The binder covered a patch on a SnoaL-like polyketide cyclase where an α-helix lay beside a β-strand, with loops at one end. Charged side chains, many of them acidic, surrounded a few hydrophobic and aromatic ones.

Target sequence: MRTTRQVLEDHLEKSKSGTVDEDLRLNFAENVVMLTTFGVFRGHEGMKHLAKLLREQLPEMTLTYEDFQVEGKVGFLEWSADSGNTKVKDGADSYVVRNGLIVAQTIHYTVQKKDQLRSDSLFVLIDCN

Starting binder, a nanobody (VHH): EVQLLESGGGEVQPGGSLRLSCAASGFRNFLFYLSWYRQAPGKQREWVSTIFFTTNTKYAESVKGRFTISRDNAKNTLYLQMSSLRAEDTAVYYCAKAKGVTWNGGLSFFSWGQGTLVTVKP

The predicted pose of the binder on its target:
Amino acid sequence: MRTTRQVLEDHLEKSKSGTVDEDLRLNFAENVVMLTTFGVFRGHEGMKHLAKLLREQLPEMTLTYEDFQVEGKVGFLEWSADSGNTKVKDGADSYVVRNGLIVAQTIHYTVQKKDQLRSDSLFVLIDCN
Amino acid sequence: EVQLLESGGGEVQPGGSLRLSCAASGFRNFLFYLSWYRQAPGKQREWVSTIFFTTNTKYAESVKGRFTISRDNAKNTLYLQMSSLRAEDTAVYYCAKAKGVTWNGGLSFFSWGQGTLVTVKP
Repeated sequence: MRTTRQVLEDHLEKSKSGTVDEDLRLNFAENVVMLTTFGVFRGHEGMKHLAKLLREQLPEMTLTYEDFQVEGKVGFLEWSADSGNTKVKDGADSYVVRNGLIVAQTIHYTVQKKDQLRSDSLFVLIDCN
Repeated sequence: EVQLLESGGGEVQPGGSLRLSCAASGFRNFLFYLSWYRQAPGKQREWVSTIFFTTNTKYAESVKGRFTISRDNAKNTLYLQMSSLRAEDTAVYYCAKAKGVTWNGGLSFFSWGQGTLVTVKP
């Protein structure tokens, strides 16, 4: 039986190749629950919906893994992403693994439009004088 | 910043073996994608092998079955065990770390070592 780290590392690898169905079959319990900033998603069908949402929000994403920790049955991932006109600076996931499968996951991230402060900075400089 | 230093290159006869090492420093987490690349004289740099995490490895077709990538997290060191070496394996070998990954699994924004020369005598 795979360890918690092995399950989570395989999940992280498969989630980027467009292999959502294989990732779900190998790594996620059929009754998995995902608690996210966009709502609660359940089961493999809920995961497919969430995966589609992520690709729509971040269509040409470059993902950076910032930290990854595993203790016992619990995993924690910090991440950031850059995707054209949008970015994520605060990505954070947690995982509970039981019997070699992810049974629960939490996901937090904020999609931000890239900063256009160039115009605002110019106005601030003018106003201060 | 990440610093990568290769060693273990040298001259070897056809059919021989070498083990390359890449000492890594300047990062807290060794879980990110690590790769070996090589560049023969007059040719473009080509991908050799990648280790994605502890257990997921991939190889260029030209080296499958002959080269093994591995790492030792306690020593912060990446390895390339090369066997059954051929004249066409002669190149400068580079260790590289990806900064990010795309939806299609593409690696980008590499940090590179200075390289170590492997020469397979005719």

Numbering ran sequentially along each chain, with no antibody scheme. All structures were predicted, and each outcome came from comparing computed interfaces, with nothing measured.

At the start, CDR1 lay against the target's strand at Y65 and D67, CDR2 covered its helix at E9, L12 and E13, and CDR3 reached its K16, R55 and M61 to L63. Each trial mutated the best binder so far, called the reference, and was compared with it. Mutations were carried forward only when the variant ranked better.

The first trial, F32→W/G105→D, lowered predicted affinity. Binder F32 had rested on target Y65, and G105 had shared a backbone hydrogen bond with target K16. The variant could not be placed reliably, so the effects of a larger ring and a new charge could not be separated.

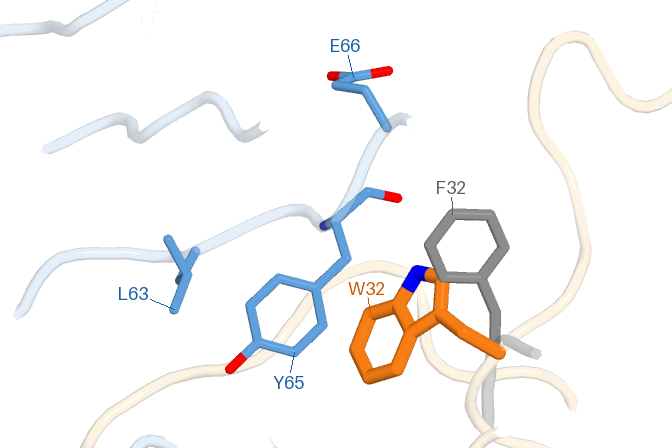
F32→W beside target L63, Y65 and E66, with the old side chain gray, the new one orange and target residues blue. Dashes in these pictures mark polar contacts in a single prediction; some don't hold up in repeat predictions, and the text doesn't count them.

V101→S left the ranking about the same. Valine had packed against target K16 and L63 and bonded to the L63 backbone, whereas serine only grazed both. Binder W103 and G105 also lost contacts, but R28 gained a salt bridge and N29 a backbone hydrogen bond, both to target D67. Gains in CDR1 may have offset the losses in CDR3.

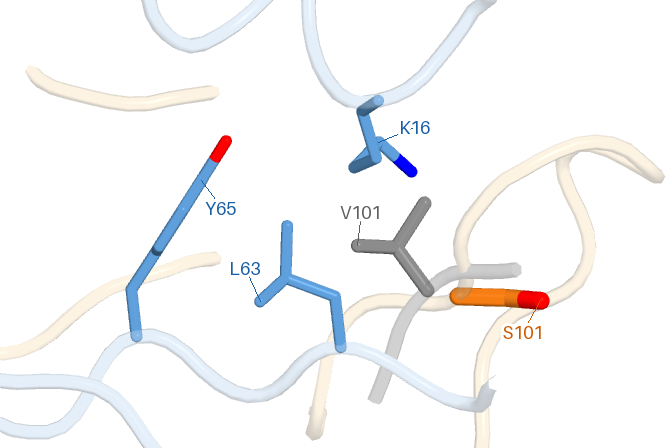
V101→S near target K16, L63 and Y65.

With W103→V, predicted binding was weaker. Tryptophan had spanned target K16, L54, R55 and M61 and hydrogen-bonded to the backbone of target L58. The new binding geometry was uncertain, but valine has neither that broad surface nor a side-chain donor, which probably explained the loss.

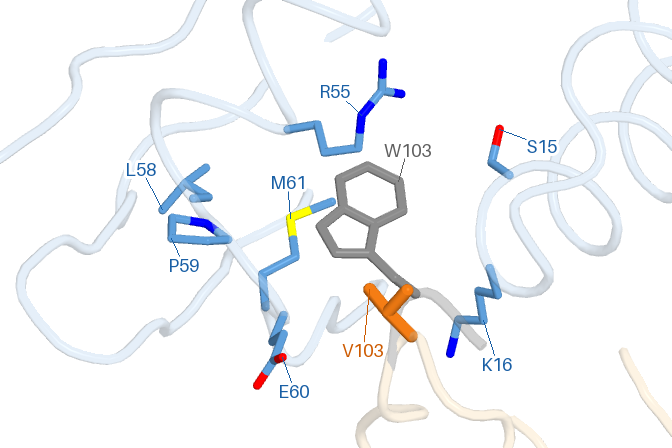
W103→V among target K16, R55, L58 and M61.

F53→H/T54→R ranked worse. Binder F53 had lain against target E9 and L12, while T54 had just reached E9. No dependable complex emerged. A more polar ring might suit the leucine less, and arginine might be repelled by nearby target R5, but neither mutation was tested alone.

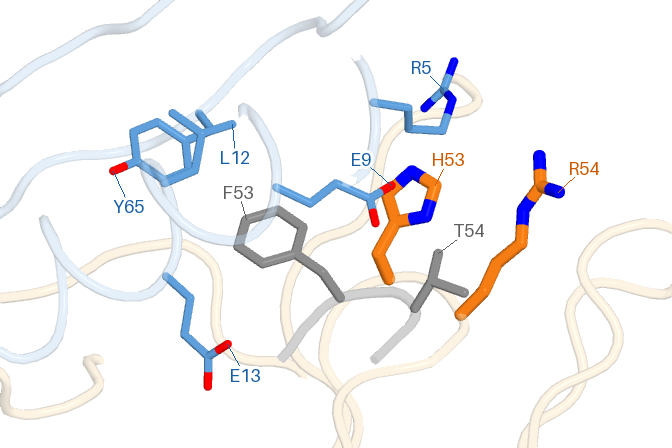
F53→H/T54→R by target R5, E9, L12, E13 and Y65.

Predicted affinity fell sharply with N29→Y/T102→E. Binder N29 had hydrogen-bonded to target D67, and T102 had skimmed target K16, M61 and T62. Losing that bond or adding an acid to this largely acidic site could have hurt, though the model was too uncertain to tell.

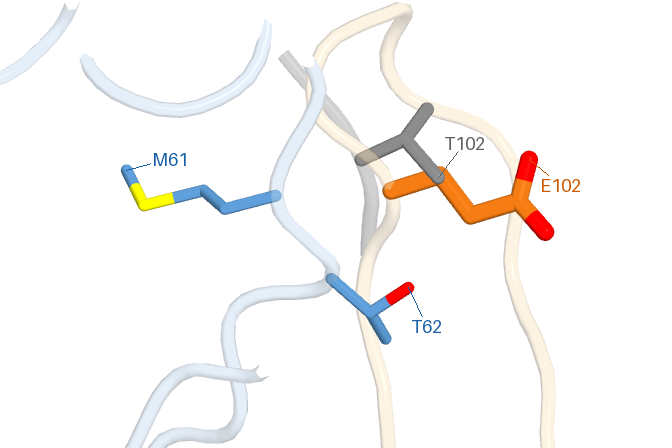
T102→E next to target M61 and T62.

N29→I/F53→H ranked far worse. Isoleucine's side chain could not replace the hydrogen bond to target D67, and histidine offered target E9 and L12 a less hydrophobic ring. The variant had no reliable placement, leaving each mutation's share unknown.

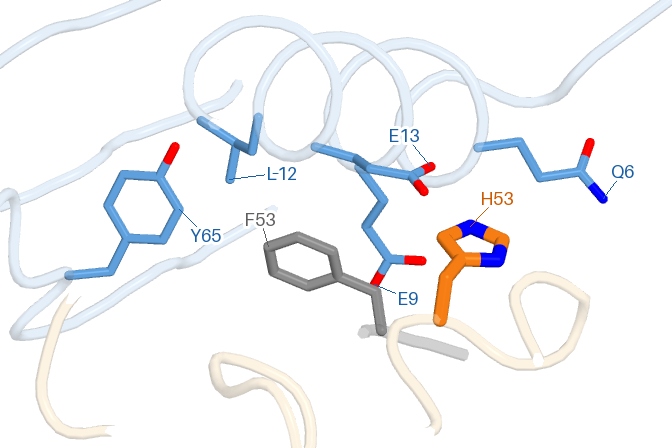
F53→H near target E9, L12, E13 and Y65.

Y33→T weakened predicted binding. The binder's tyrosine had leaned on target Y65. The new contacts were unresolved, but the short, branched threonine plausibly filled that space less well or gave the neighbouring loops less support.

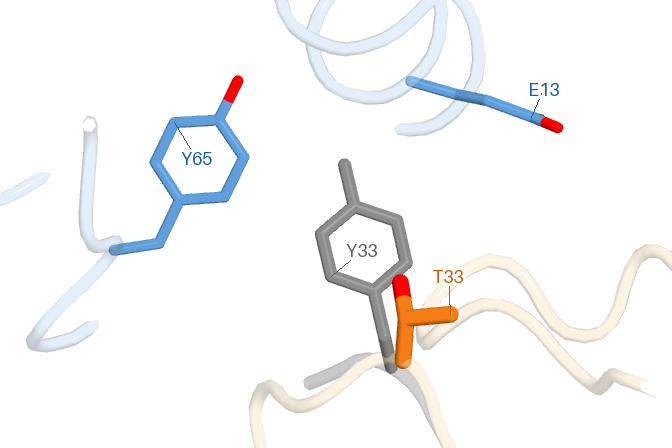
Y33→T beside target E13 and Y65.

After N29→W/V101→G, predicted affinity fell. The original residues had bonded to target D67 and packed against target K16 and L63, respectively. With no trustworthy structure, both the bulk of tryptophan and the flexibility of glycine remained possible causes.

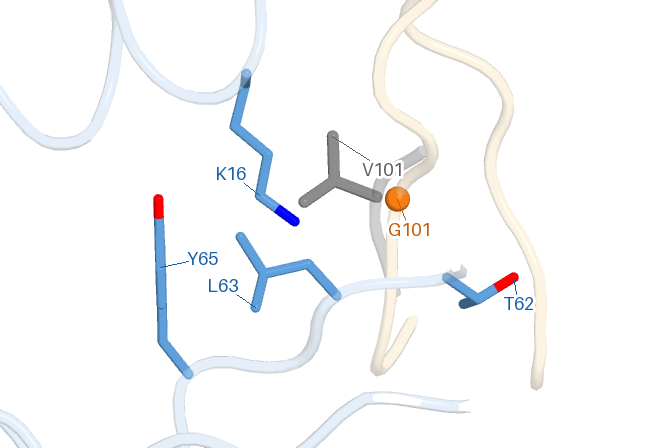
V101→G by target K16, T62, L63 and Y65.

For Y33→I/V101→E, predicted binding was much weaker, and the binder's position was uncertain. The pair removed a ring from target Y65 and put a carboxylate where valine had met target K16 and L63. Serine had been tolerated at binder position 101, so any harm from glutamate likely reflected its charge or size.

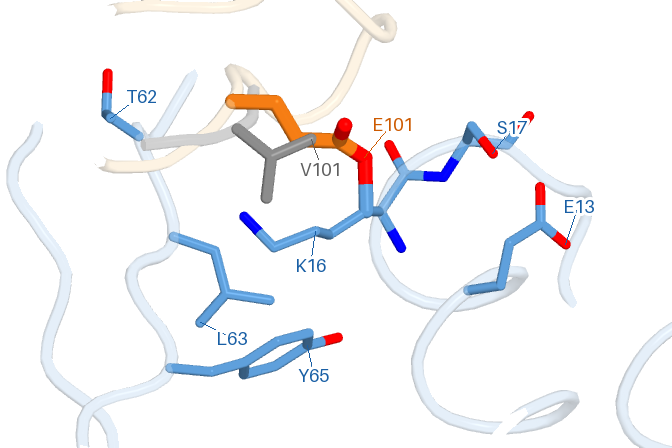
V101→E among target E13, K16, L63 and Y65.

T54→E raised predicted affinity and became the new reference. Threonine had hardly met target E9, while glutamate lay along target R5, formed a salt bridge with it and made a backbone hydrogen bond to E9. Binder T55 also engaged R5 and E9, and F53 gained contact with target Y65 as Y33 lost it. The charge pair probably helped seat CDR2 on the helix.

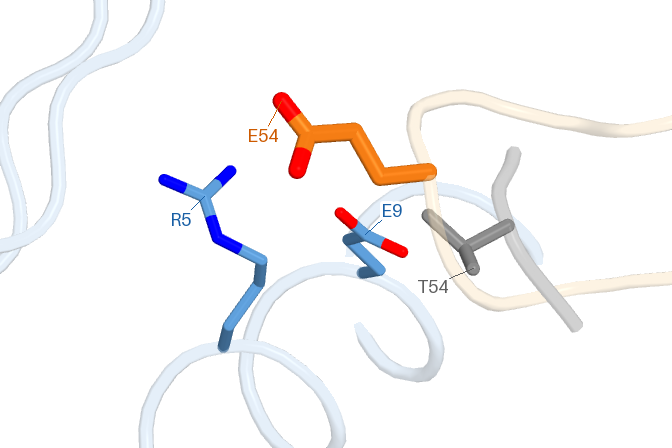
T54→E beside target R5 and E9.

S108→V made no appreciable difference to the ranking. Both side chains only brushed target T62, and a new contact between binder F32 and target E66 brought no evident benefit.

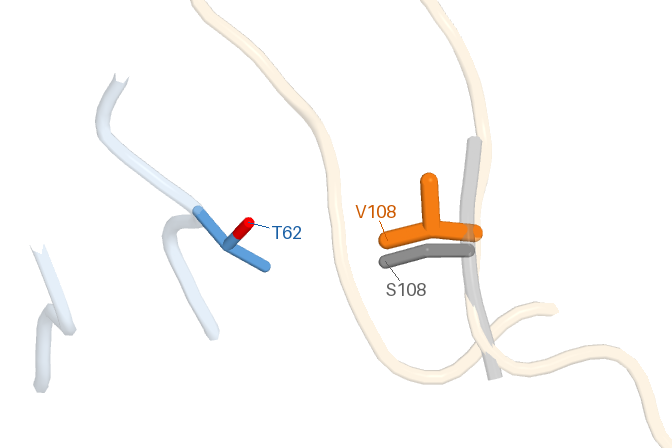
S108→V near target T62.

Predicted affinity held steady with F109→Y. Tyrosine sat against target T62, which phenylalanine touched only lightly in this reference. Closer contact alone was not enough to lift the ranking.

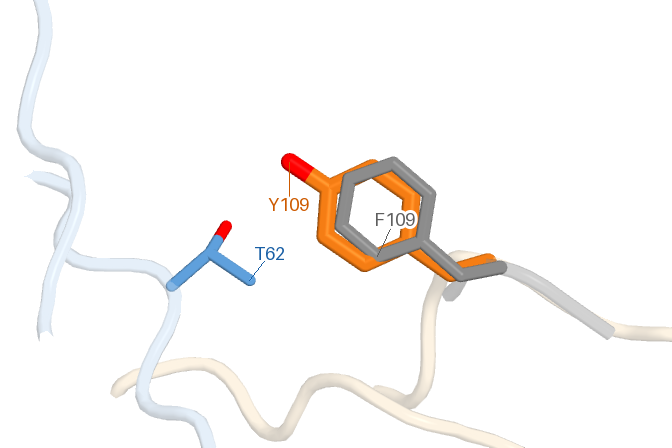
F109→Y next to target T62.

F52→Y/E54→Q sent predicted affinity steeply down and left the complex poorly defined. Binder F52 had nestled among target L12, E13 and Y65, where an added hydroxyl might not fit. Glutamine resembled E54 in shape but lacked the charge for a salt bridge to target R5. Either change, or both, could have been responsible.

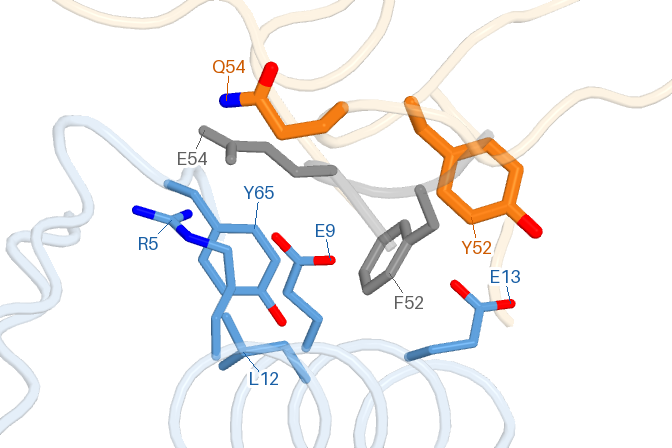
F52→Y/E54→Q by target R5, E9, L12, E13 and Y65.

N56→I ranked about level with the reference. Asparagine had made glancing contact with target E9, D10 and E13, and isoleucine packed against the first two. A hydrocarbon side chain may have had little to gain from such polar partners.

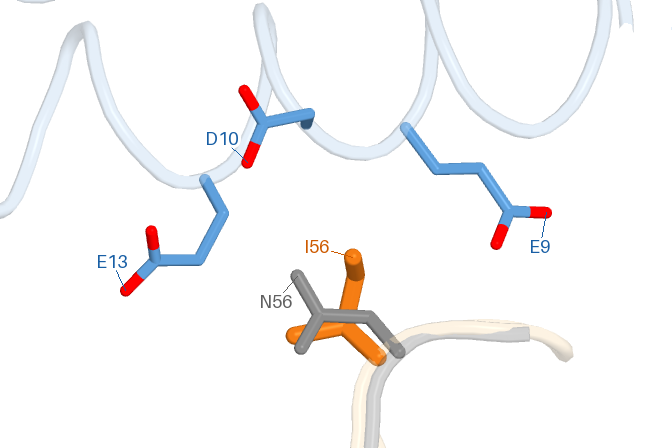
N56→I beside target E9, D10 and E13.

With G105→E, predicted binding was far weaker. Glycine's backbone hydrogen bond to target K16 disappeared, and the new carboxylate sat near target E60. Binder W103 lost contacts with target L58 and E60, though it gained a backbone bond to M61. Charge repulsion was a likely cause, perhaps joined by the loss of a loop shape that glycine allowed.

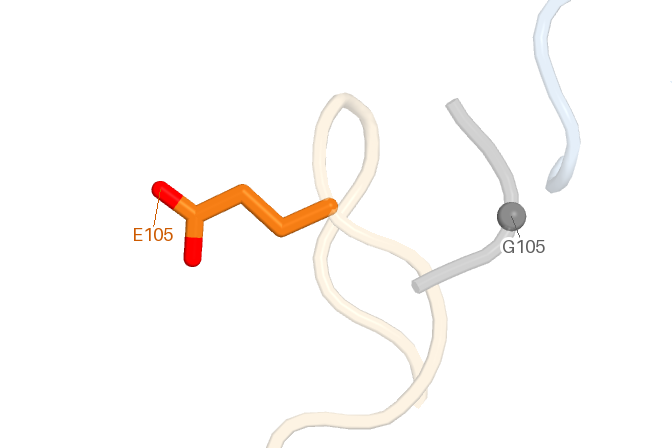
G105→E, with the old binder superimposed on the new pose.

N56→I/K99→D ranked better, and both mutations entered the reference. Isoleucine again lay against target E9 and D10. Aspartate, like lysine, only grazed target L63 and T64, adding a faint touch on Y65. Since N56→I alone had been neutral in the same background, K99→D appeared to matter, by itself or together with it. The contacts did not explain why.

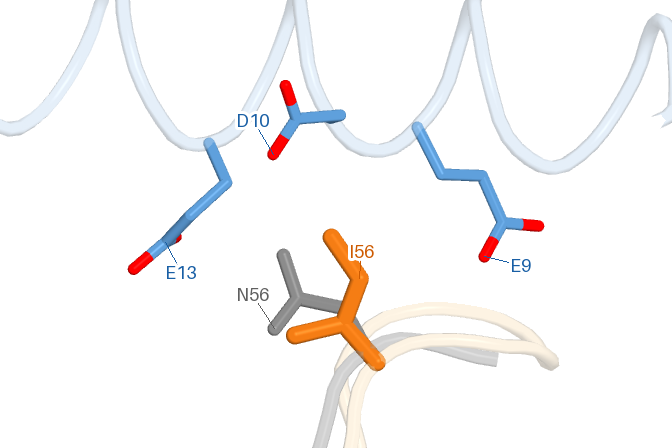
N56→I near target E9, D10 and E13.

Predicted affinity dropped with G100→L. Glycine had skirted target T62, L63 and T64, and leucine made only slight contact with the last two. Binder F32 and Y33 gained packing on target T64 and E13, respectively, but F109 lost its packing on target T62. The extra bulk may have shifted CDR3 along the strand.

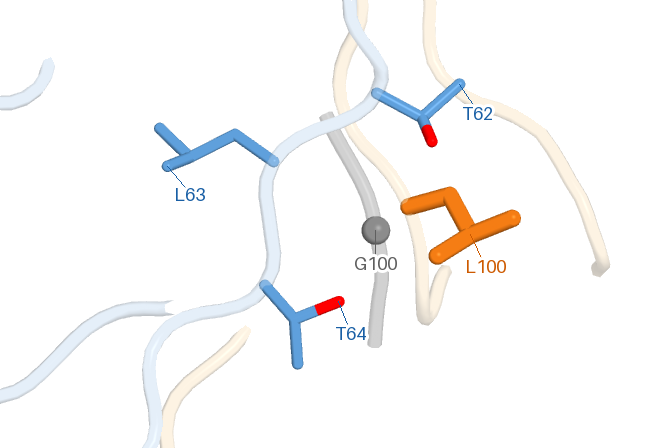
G100→L by target T62, L63 and T64.

S108→V/F109→W strengthened predicted binding, and the pair was kept. Valine, like serine, scarcely reached target T62, tryptophan took over phenylalanine's contact with it, and binder W103 gained a backbone hydrogen bond with target S17. The larger ring was a plausible contributor because S108→V had been neutral, but that trial had used an earlier reference.

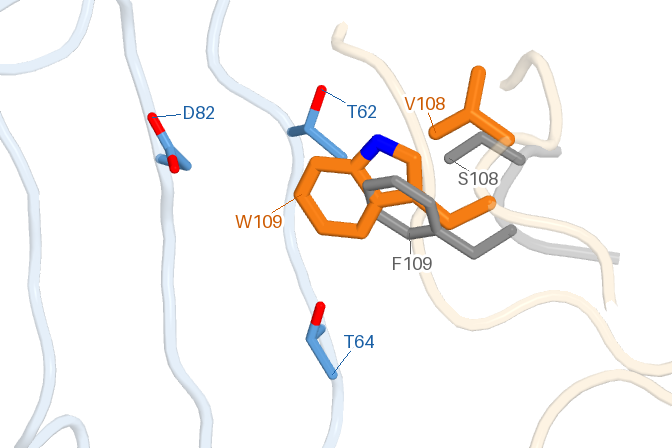
S108→V/F109→W beside target T62, T64 and D82.

The best design carried T54→E/N56→I/K99→D/S108→V/F109→W. It ranked far better than the start, and its interface was predicted with confidence.

Final sequence: EVQLLESGGGEVQPGGSLRLSCAASGFRNFLFYLSWYRQAPGKQREWVSTIFFETITKYAESVKGRFTISRDNAKNTLYLQMSSLRAEDTAVYYCAKADGVTWNGGLVWFSWGQGTLVTVKP

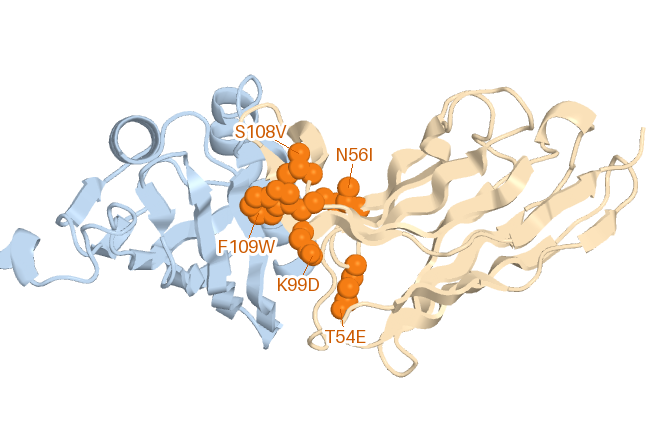
The final complex, with the target pale blue, the binder pale orange and side chains that differ from the start as orange spheres.

On the target's helix, the predictions favored an acid at binder position 54 to pair with target R5, alongside the hydrophobic rings of F52 and F53 over target L12 and Y65. Binder T55 and I56 met target E9, and K58 formed a salt bridge with target E13. Along the strand, binder F30 and F32 covered target T64 to F68, R28 paired with target E66, and D99 and V101 made backbone hydrogen bonds to target T64 and L63. In CDR3, the favored design combined that aspartate with large aromatics, W103 against target R55 and W109 against target T62.

The predictions disfavored shrinking binder Y33 or W103, adding bulk at G100 and, especially, placing an acid at G105 near target E60. Replacements of binder N29, F32, F52 and F53 ranked worse only in pairs, so the case for keeping them was less certain. Overall, the predictions favored aromatic cover across helix and strand, glycines retained in CDR3, and charges matched to their immediate neighbours on the target.